# A nanobody against a DUF4258 protein from Methanobacterium

A loop proline marked this site on the target, a DUF4258 domain-containing protein from Methanobacterium. Its ring offered the starting nanobody a nonpolar surface and its backbone a hydrogen-bond acceptor, with a lysine and an acidic helix nearby.

Target sequence: MSEDGDIYEILSFLKDIPENKIVFTGHVKEKIKDREIPYDLIVNSILNETPLAISKQDFSKFKVKYPFKYDKSRYDLVIIILVEPVTKTLKVITTYKENVKKRVREDGS

Starting nanobody: QVQLQESGGGLVQAGGSLRLSCAVSGISRNFLFMYWYRQAPGKQRELVAIITLSGSTRYADSAKGRFTISRDNTKNTVYLQMDNLKPEDTAVYYCNAFGASRDYWGQGTQVTVSS

Predicted complex (target, then binder):
């Protein structure tokens, strides 16, 4: 199976995951506070938004981009997730804002 | 409607082999994770094997070296090859797929290993 197949299936998984299967570590919760990214924004993005982009980082680790709802004109919301196959949970490893100017320059030029 | 249907169970002598199949219907795409579980009478259901869409596998200690999980994504089917069977492997074997919002389970297939 190609990596493209895994990306397609993670999209389906993200659309269907129940909120109680999304978990954060204590370390990630502290990083969220330091980056001014609300916990609820992360959860609502996963549950209710279509990702702008997904890339595979490792066996079950993915980088997922969503609109940063508070300032879509300047930022994407990046979430690094790990899909835990035994517990059947989605573990949020980290999150950060990324400037959209980088994305537009690479696409539009 | 998604449905999982196991087949291939039966009665076999110790040391023998069986190949279980689980056909997935009612959905045009493959699940990211497919599983085999088993449950012996009076015991809790236990994980046997996991396979990802890309073909990576994980096994319970009791299955390592004797059982092989595989999948055919063109047929939306997962298999469990069971070799060197022991009476302790006697159980109902269940196919399971995790579709994020729902667990999908087959009805199970009986495997009985006689001494």
């Amino acid at each position: 199976m190609s990596e493209d197949g895994d990306i397609y299936e993670i999209l389906s998984f993200l659309k269907d995951i129940p909120e109680n299967k999304i978990v954060f570590t204590g370390h990630v919760k502290e990083k969220i506070k330091d980056r001014e990214i609300p916990y609820d924004l992360i959860v609502n993005s996963i549950l209710n938004e279509t990702p702008l982009a997904i890339s595979k980082q490792d066996f079950s680790k993915f980088k997922v981009k969503y609109p940063f709802k508070y300032d879509k004109s300047r930022y994407d919301l990046v979430i690094i997730i790990l899909v835990e196959p035994v517990t059947k949970t989605l573990k949020v490893i980290t999150t950060y804002k990324e400037n959209v100017k980088k994305r537009v320059r690479e696409d539009g030029s | 409607q998604v449905q999982l249907q196991e087949s291939g169970g039966g009665l076999v002598q110790a040391g023998g082999s069986l190949r279980l199949s689980c056909a997935v219907s009612g959905i045009s795409r493959n699940f990211l994770f497919m599983y085999w579980y088993r449950q012996a009478p009076g015991k809790q259901r236990e994980l046997v094997a996991i396979i990802t869409l890309s073909g990576s596998t994980r096994y319970a200690d009791s299955a390592k070296g004797r059982f092989t999980i595989s999948r055919d994504n063109t047929k939306n089917t997962v298999y469990l090859q069971m070799d060197n069977l022991k009476p302790e492997d006697t159980a109902v074997y269940y196919c399971n797929a995790f579709g994020a919002s729902r667990d999908y389970w087959g009805q199970g297939t009986q495997v009985t290993v006689s001494s």

All structures and outcomes described here were computed, not measured. Residues are numbered sequentially along each chain, not by an antibody scheme. Each round mutated the current lead, the best design up to that point.

## 1. R29K

Arg29, in the binder's CDR1, lay against target Tyr8 and hydrogen-bonded to Ser12. With lysine there, predicted affinity was about the same, and the starting design stayed. Lys29 only grazed target Glu9 and Ser12, suggesting that the arginine's contacts added little.

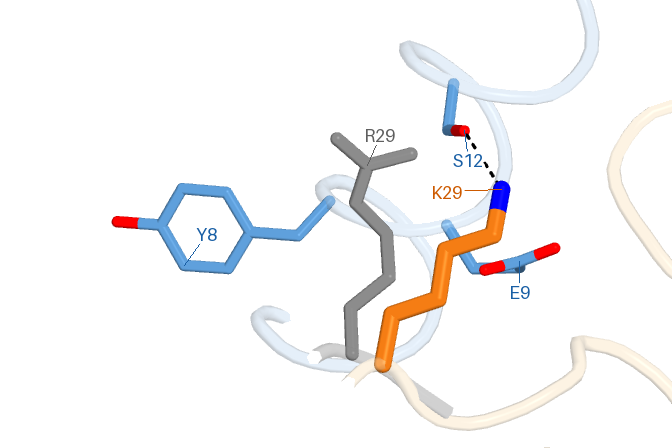
R29K beside target Tyr8, Glu9 and Ser12, with the old side chain gray, the new one orange and target residues blue. Throughout, dashed lines are the polar contacts of just the one model drawn; a bond that most other predictions lack is treated as absent in the text.

## 2. N30E+F33I

Both mutations fell in CDR1, where Asn30 brushed target Glu9 and Phe33 rested on Val83 and Pro85. The pair came out far behind in the prediction and gave no reliable binding pose. Losing the ring or placing an acid near Glu9 could have been responsible.

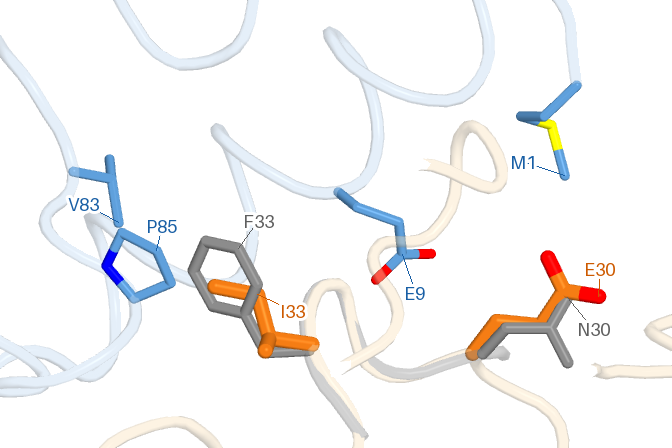
N30E+F33I laid onto the earlier pose, near target Glu9, Val83 and Pro85.

## 3. R29H+L32R

Histidine replaced Arg29, the partner of target Tyr8 and Ser12, while arginine replaced Leu32, which leaned on target Glu9. This CDR1 variant underperformed in silico. It could not be placed with confidence, so its contacts offered no explanation.

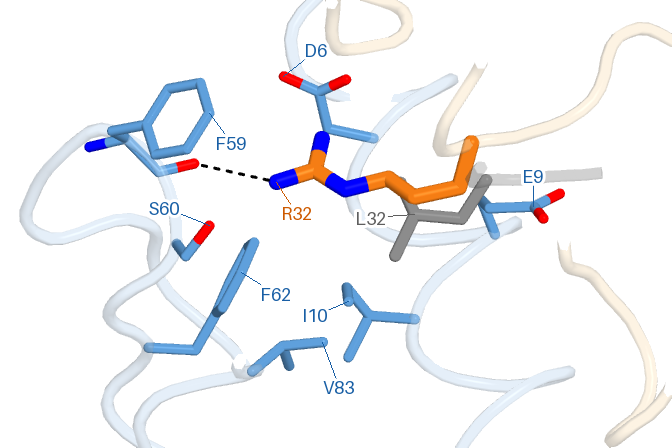
L32R among target residues including Asp6, Glu9, Ile10 and Phe62.

## 4. G99R

Gly99 in CDR3 had no consistent contact with the target. Arginine finished level in the prediction and was not kept. It formed a salt bridge with target Glu9, a gain perhaps offset by the lost hydrogen bond from binder Asn96 to target Lys88.

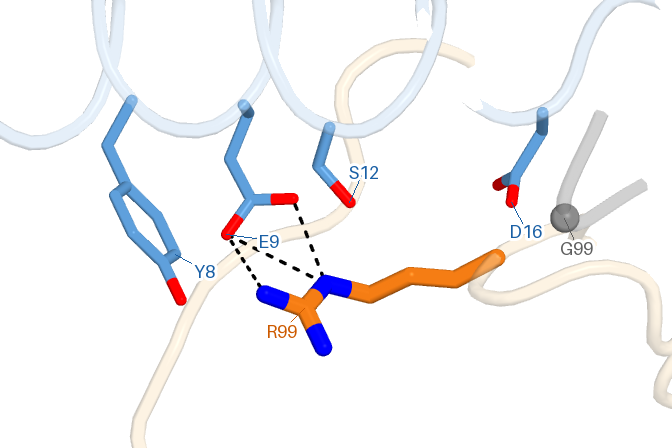
G99R with target Tyr8, Glu9, Ser12 and Asp16.

## 5. S54Y

Ser54 in CDR2, which scarcely reached target Asp6, became tyrosine. Predicted affinity was higher, making this the current lead. The pose shifted, Tyr54 settled against target Ser60 and Phe62, and binder Arg58 gained a salt bridge to target Glu84. The large ring probably covered surface beyond a serine's reach.

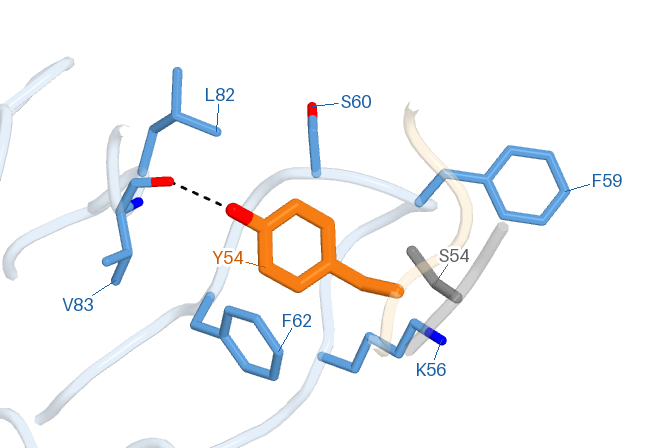
S54Y near target Phe59, Ser60 and Phe62, with the old binder laid onto the new pose.

## 6. F98W+A100G

In CDR3, Phe98 contacted target Phe13 and Lys88, and the Ala100 backbone hydrogen-bonded to target Glu9. The double mutant outperformed the current lead in silico and replaced it. In a shifted pose, Trp98 spanned target Phe13, Ile17, Val83, Pro85 and Lys88, while Gly100 made only glancing contacts. The broader indole plausibly filled this largely nonpolar patch better, though this round could not separate the mutations.

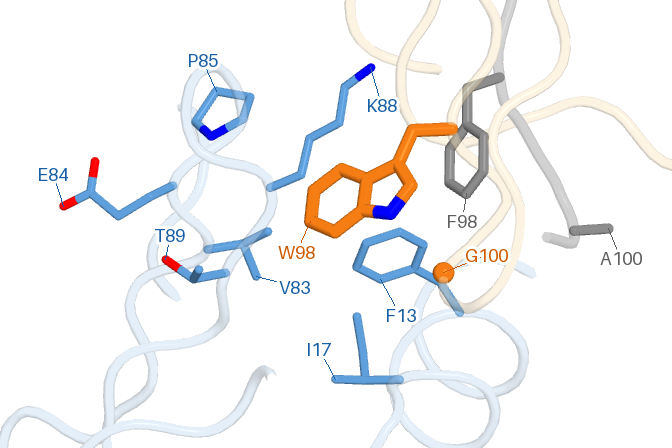
F98W+A100G with target Phe13, Ile17, Val83, Pro85 and Lys88.

## 7. R29L+G100Y

Binder Arg29 by now formed a salt bridge with target Glu9, and Gly100 skimmed target Phe13, Asp16, Ile17 and Pro18. Changing them to leucine and tyrosine lowered predicted affinity. Leu29 found no lasting partner, and Tyr100 merely brushed Asp16. The lost charge, the added bulk or both may have mattered.

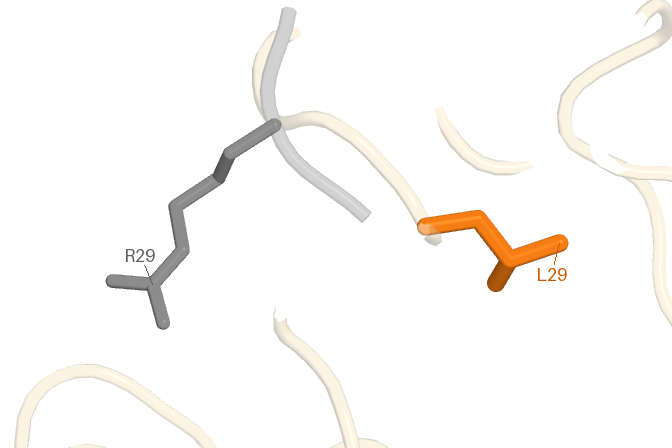
R29L, with the old binder laid onto the new pose and no target residue close enough to draw.

## 8. Y35N

Tyr35 in CDR1 hydrogen-bonded to the backbone of target Pro85 and lay against both that residue and Lys88. The asparagine variant came out behind in the prediction. Asn35 kept only a faint contact with Lys88; although it can donate hydrogen bonds, it was probably too short to reach the loop.

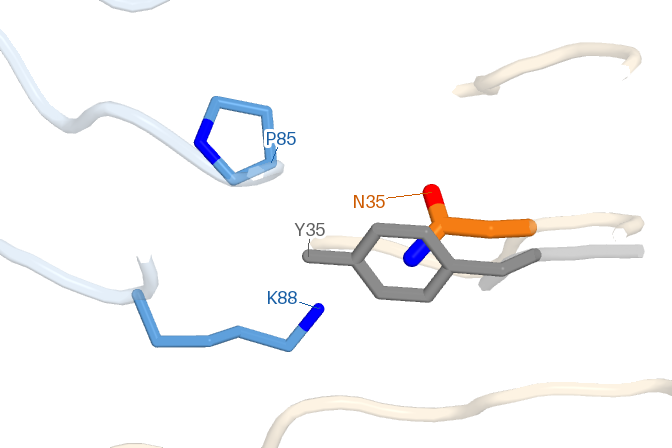
Y35N beside target Pro85 and Lys88.

## 9. L53A

Leu53 in CDR2, lying against target Asp6 and Glu9, was trimmed to alanine. The variant came out ahead in the prediction and was carried forward. Ala53 still met Glu9, while binder Tyr54 gained contact with Asp6 and binder Leu32 with Glu9. Removing hydrophobic bulk beside these acids may have let the neighbors settle closer.

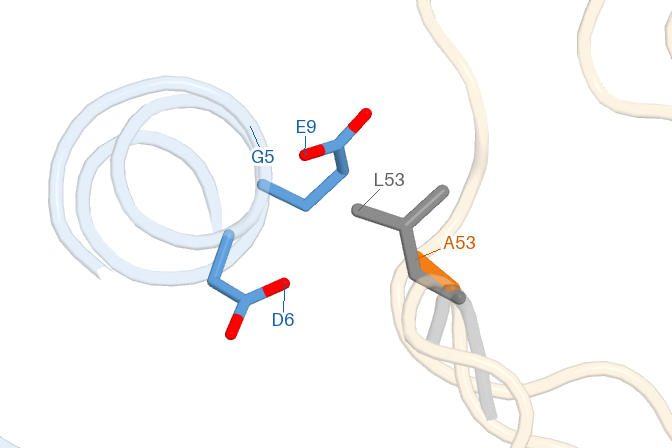
L53A beside target Gly5, Asp6 and Glu9.

## 10. W98F

Binder Trp98, now touching target Phe13, Ile17, Val83, Pro85, Lys88 and Thr89, was returned to phenylalanine. Predicted affinity was much lower. The pose moved, and the smaller ring retained only Phe13 and Lys88. Because Gly100 stayed, this reversal isolated the tryptophan's value in the current lead, which probably came from bridging the target's helix and the region around Pro85.

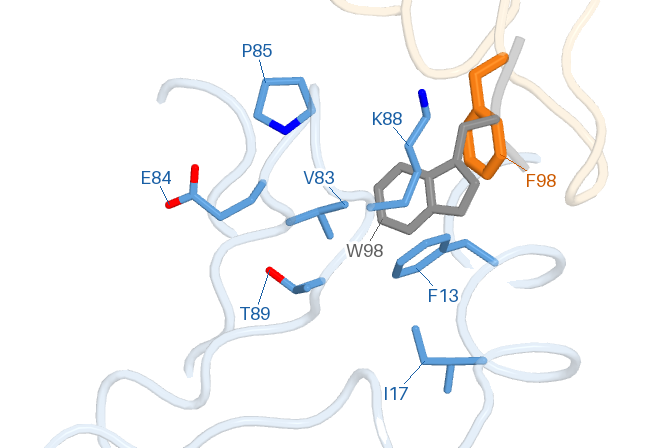
W98F with target Phe13, Ile17, Val83, Pro85, Lys88 and Thr89.

## 11. L32S

Leu32 in CDR1 sat against target Glu9 and Phe13. A serine there underperformed by a wide margin in silico. Ser32 held Phe13 but not Glu9, and binder Ile50 lost target Phe59. A small polar group presumably buried less of the helix than leucine had.

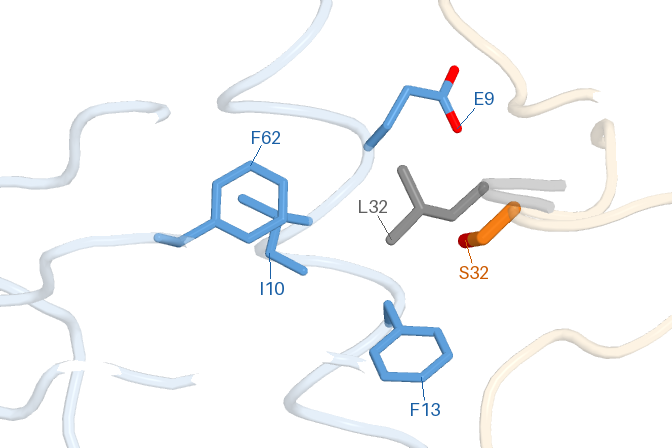
L32S with target Glu9, Ile10, Phe13 and Phe62.

## 12. Y35W

Tryptophan replaced binder Tyr35, the partner of target Pro85 and Lys88. The design fell far behind in the prediction. Yet Trp35 kept both contacts and the hydrogen bond to the Pro85 backbone, so its own interactions did not explain the drop. Binder Trp98 lost touch with Pro85, hinting that the indoles crowded each other.

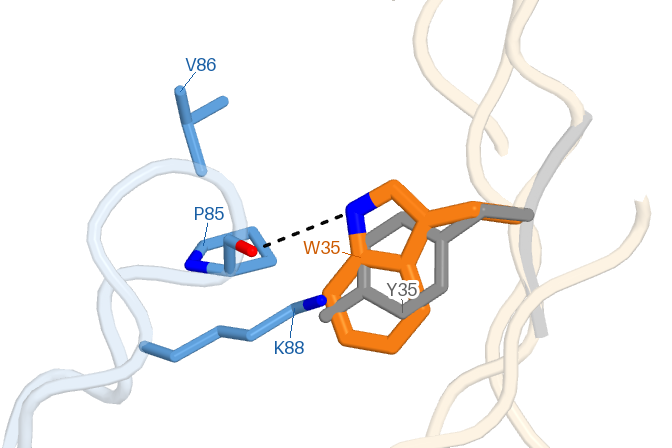
Y35W beside target Pro85, Val86 and Lys88.

## 13. G100I

Gly100 in CDR3, lightly touching target Phe13, Asp16, Ile17 and Pro18, became isoleucine. Predicted affinity dropped steeply. Ile100 only grazed Asp16, and binder Leu32 lost target Glu9. The loop may have needed a close approach or a backbone shape that a branched side chain hindered.

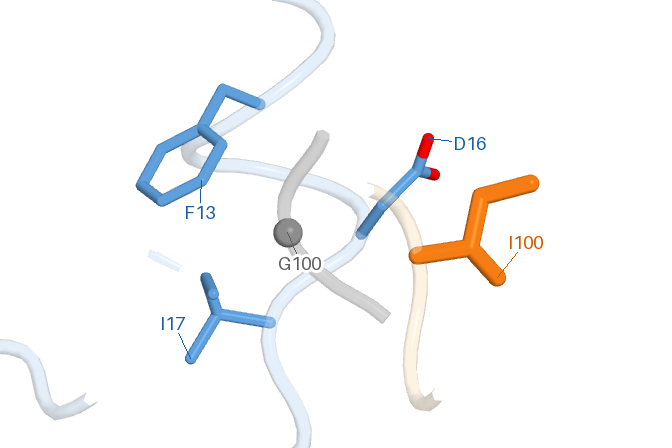
G100I near target Phe13, Asp16 and Ile17.

## 14. I50G

Ile50 in CDR2 touched target Phe59 and Pro85. With its side chain removed, the design underperformed in silico. Gly50 hardly reached Phe59, and target Pro85 lost both its contact with binder Phe33 and its hydrogen bond from Tyr35, though binder Tyr37 supplied another. The isoleucine seemed to help position its aromatic neighbors.

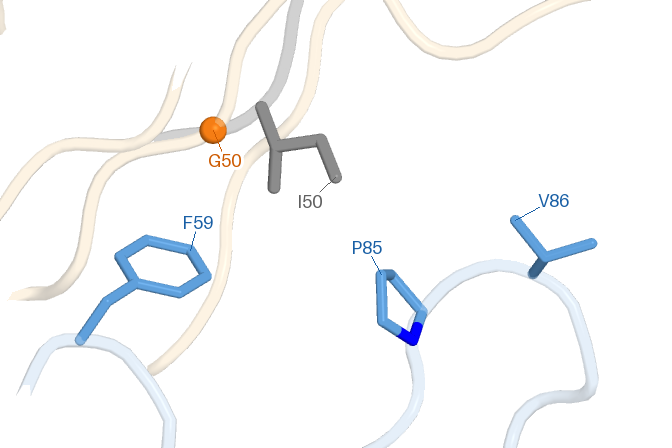
I50G with target Phe59, Pro85 and Val86.

## 15. R58Y

Arg58 in CDR2 lay along target Phe59. Predicted affinity was lower with tyrosine, which made only marginal contact with that ring. Arginine's long, flexible side chain may have fitted against Phe59 in a way the stiffer aromatic could not.

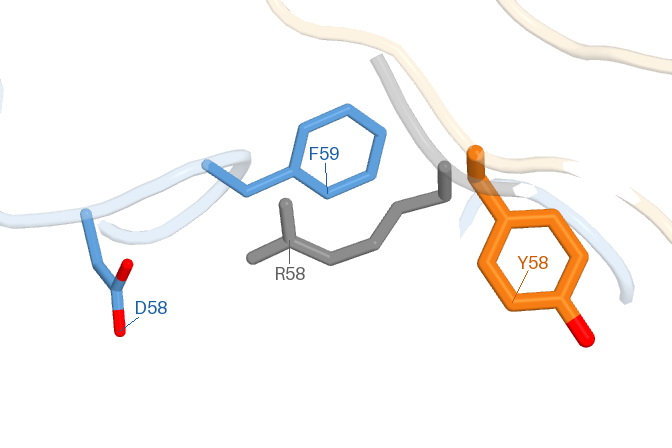
Binder mutation R58Y beside target Asp58 and Phe59.

## 16. F33A+Y54H

Binder Phe33 contacted target Phe13, Ser60, Val83 and Pro85. Binder Tyr54 met target Asp6, Ile10, Lys56 and Phe62 and hydrogen-bonded to the Phe59 backbone. Mutating both left the design far behind in the prediction. In an altered pose, Ala33 just brushed Pro85 and His54 rested on Phe59. Lost aromatic packing was the likely cause, with each mutation's share unknown.

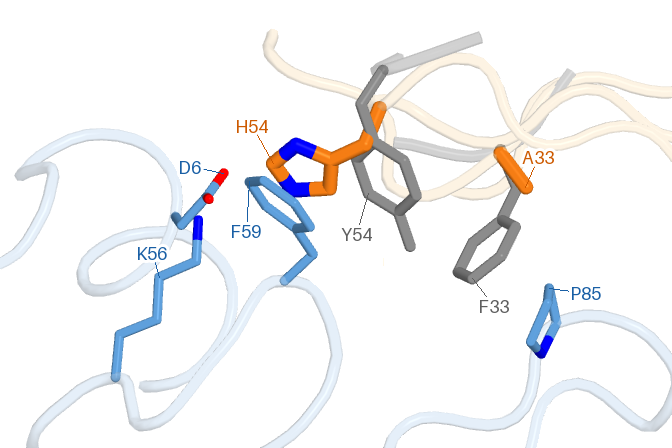
F33A+Y54H near target Asp6, Lys56, Phe59 and Pro85, with the old binder laid onto the new pose.

## 17. Y54V

Valine replaced binder Tyr54, which reached from target Asp6 and Ile10 to Lys56, Phe59 and Phe62. The variant underperformed heavily in silico. Val54 touched target Gly5 and Asp6, hydrogen-bonding to the latter through its own backbone, but lost the tyrosine's other partners. As with the original serine, a short side chain apparently could not span this region.

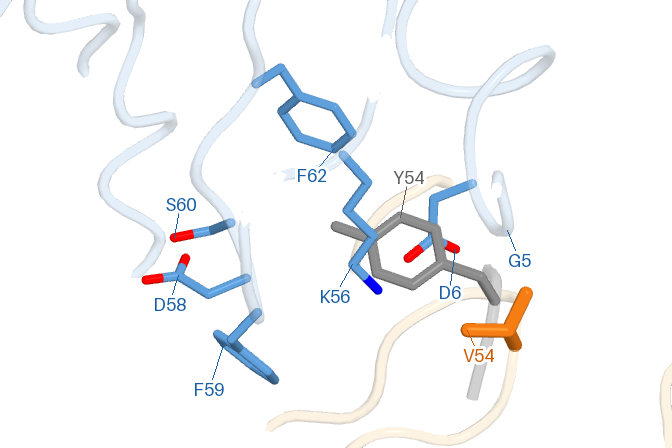
Y54V with target Gly5, Asp6, Lys56, Phe59 and Phe62.

## The final design and the target's preferences

The best design emerged in round 9 and carried L53A+S54Y+F98W+A100G. Its predicted affinity was far higher than that of the starting nanobody, and its interface was modelled with confidence.

Final sequence: QVQLQESGGGLVQAGGSLRLSCAVSGISRNFLFMYWYRQAPGKQRELVAIITAYGSTRYADSAKGRFTISRDNTKNTVYLQMDNLKPEDTAVYYCNAWGGSRDYWGQGTQVTVSS

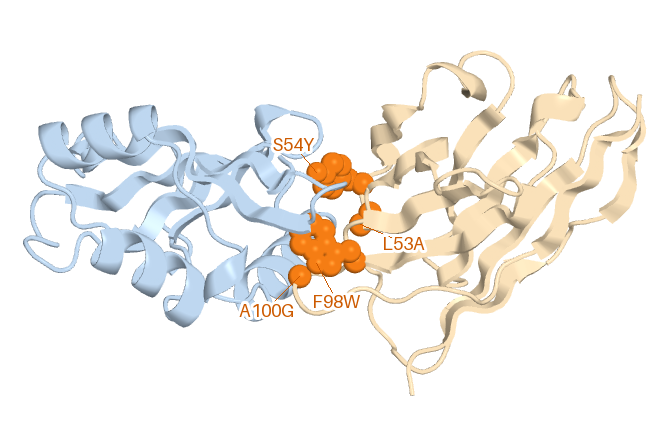
The final complex, with the target pale blue, the binder pale orange and side chains that differ from the start as orange spheres.

The predictions favored a binder whose aromatic rings were matched in size to their places. Trp98 covered the patch between target Phe13 and Pro85, while Tyr54 and Tyr35 combined ring packing with hydrogen bonds to the target's backbone. Binder Phe33 also appeared to belong to this core, although it was only ever mutated alongside another residue.

Around the core, the models preferred aliphatic Leu32 and Ile50, a long Arg58 against target Phe59, and small residues at binder positions 53 and 100. Binder Asn96 and Asp103 engaged target Lys88 through a hydrogen bond and a salt bridge, but were never varied.

The predictions argued against shrinking the core rings, enlarging Tyr35 to tryptophan, making position 32 polar or adding bulk at position 100. An extra salt bridge from position 99 brought no net gain, suggesting that close fit mattered more here than added charge.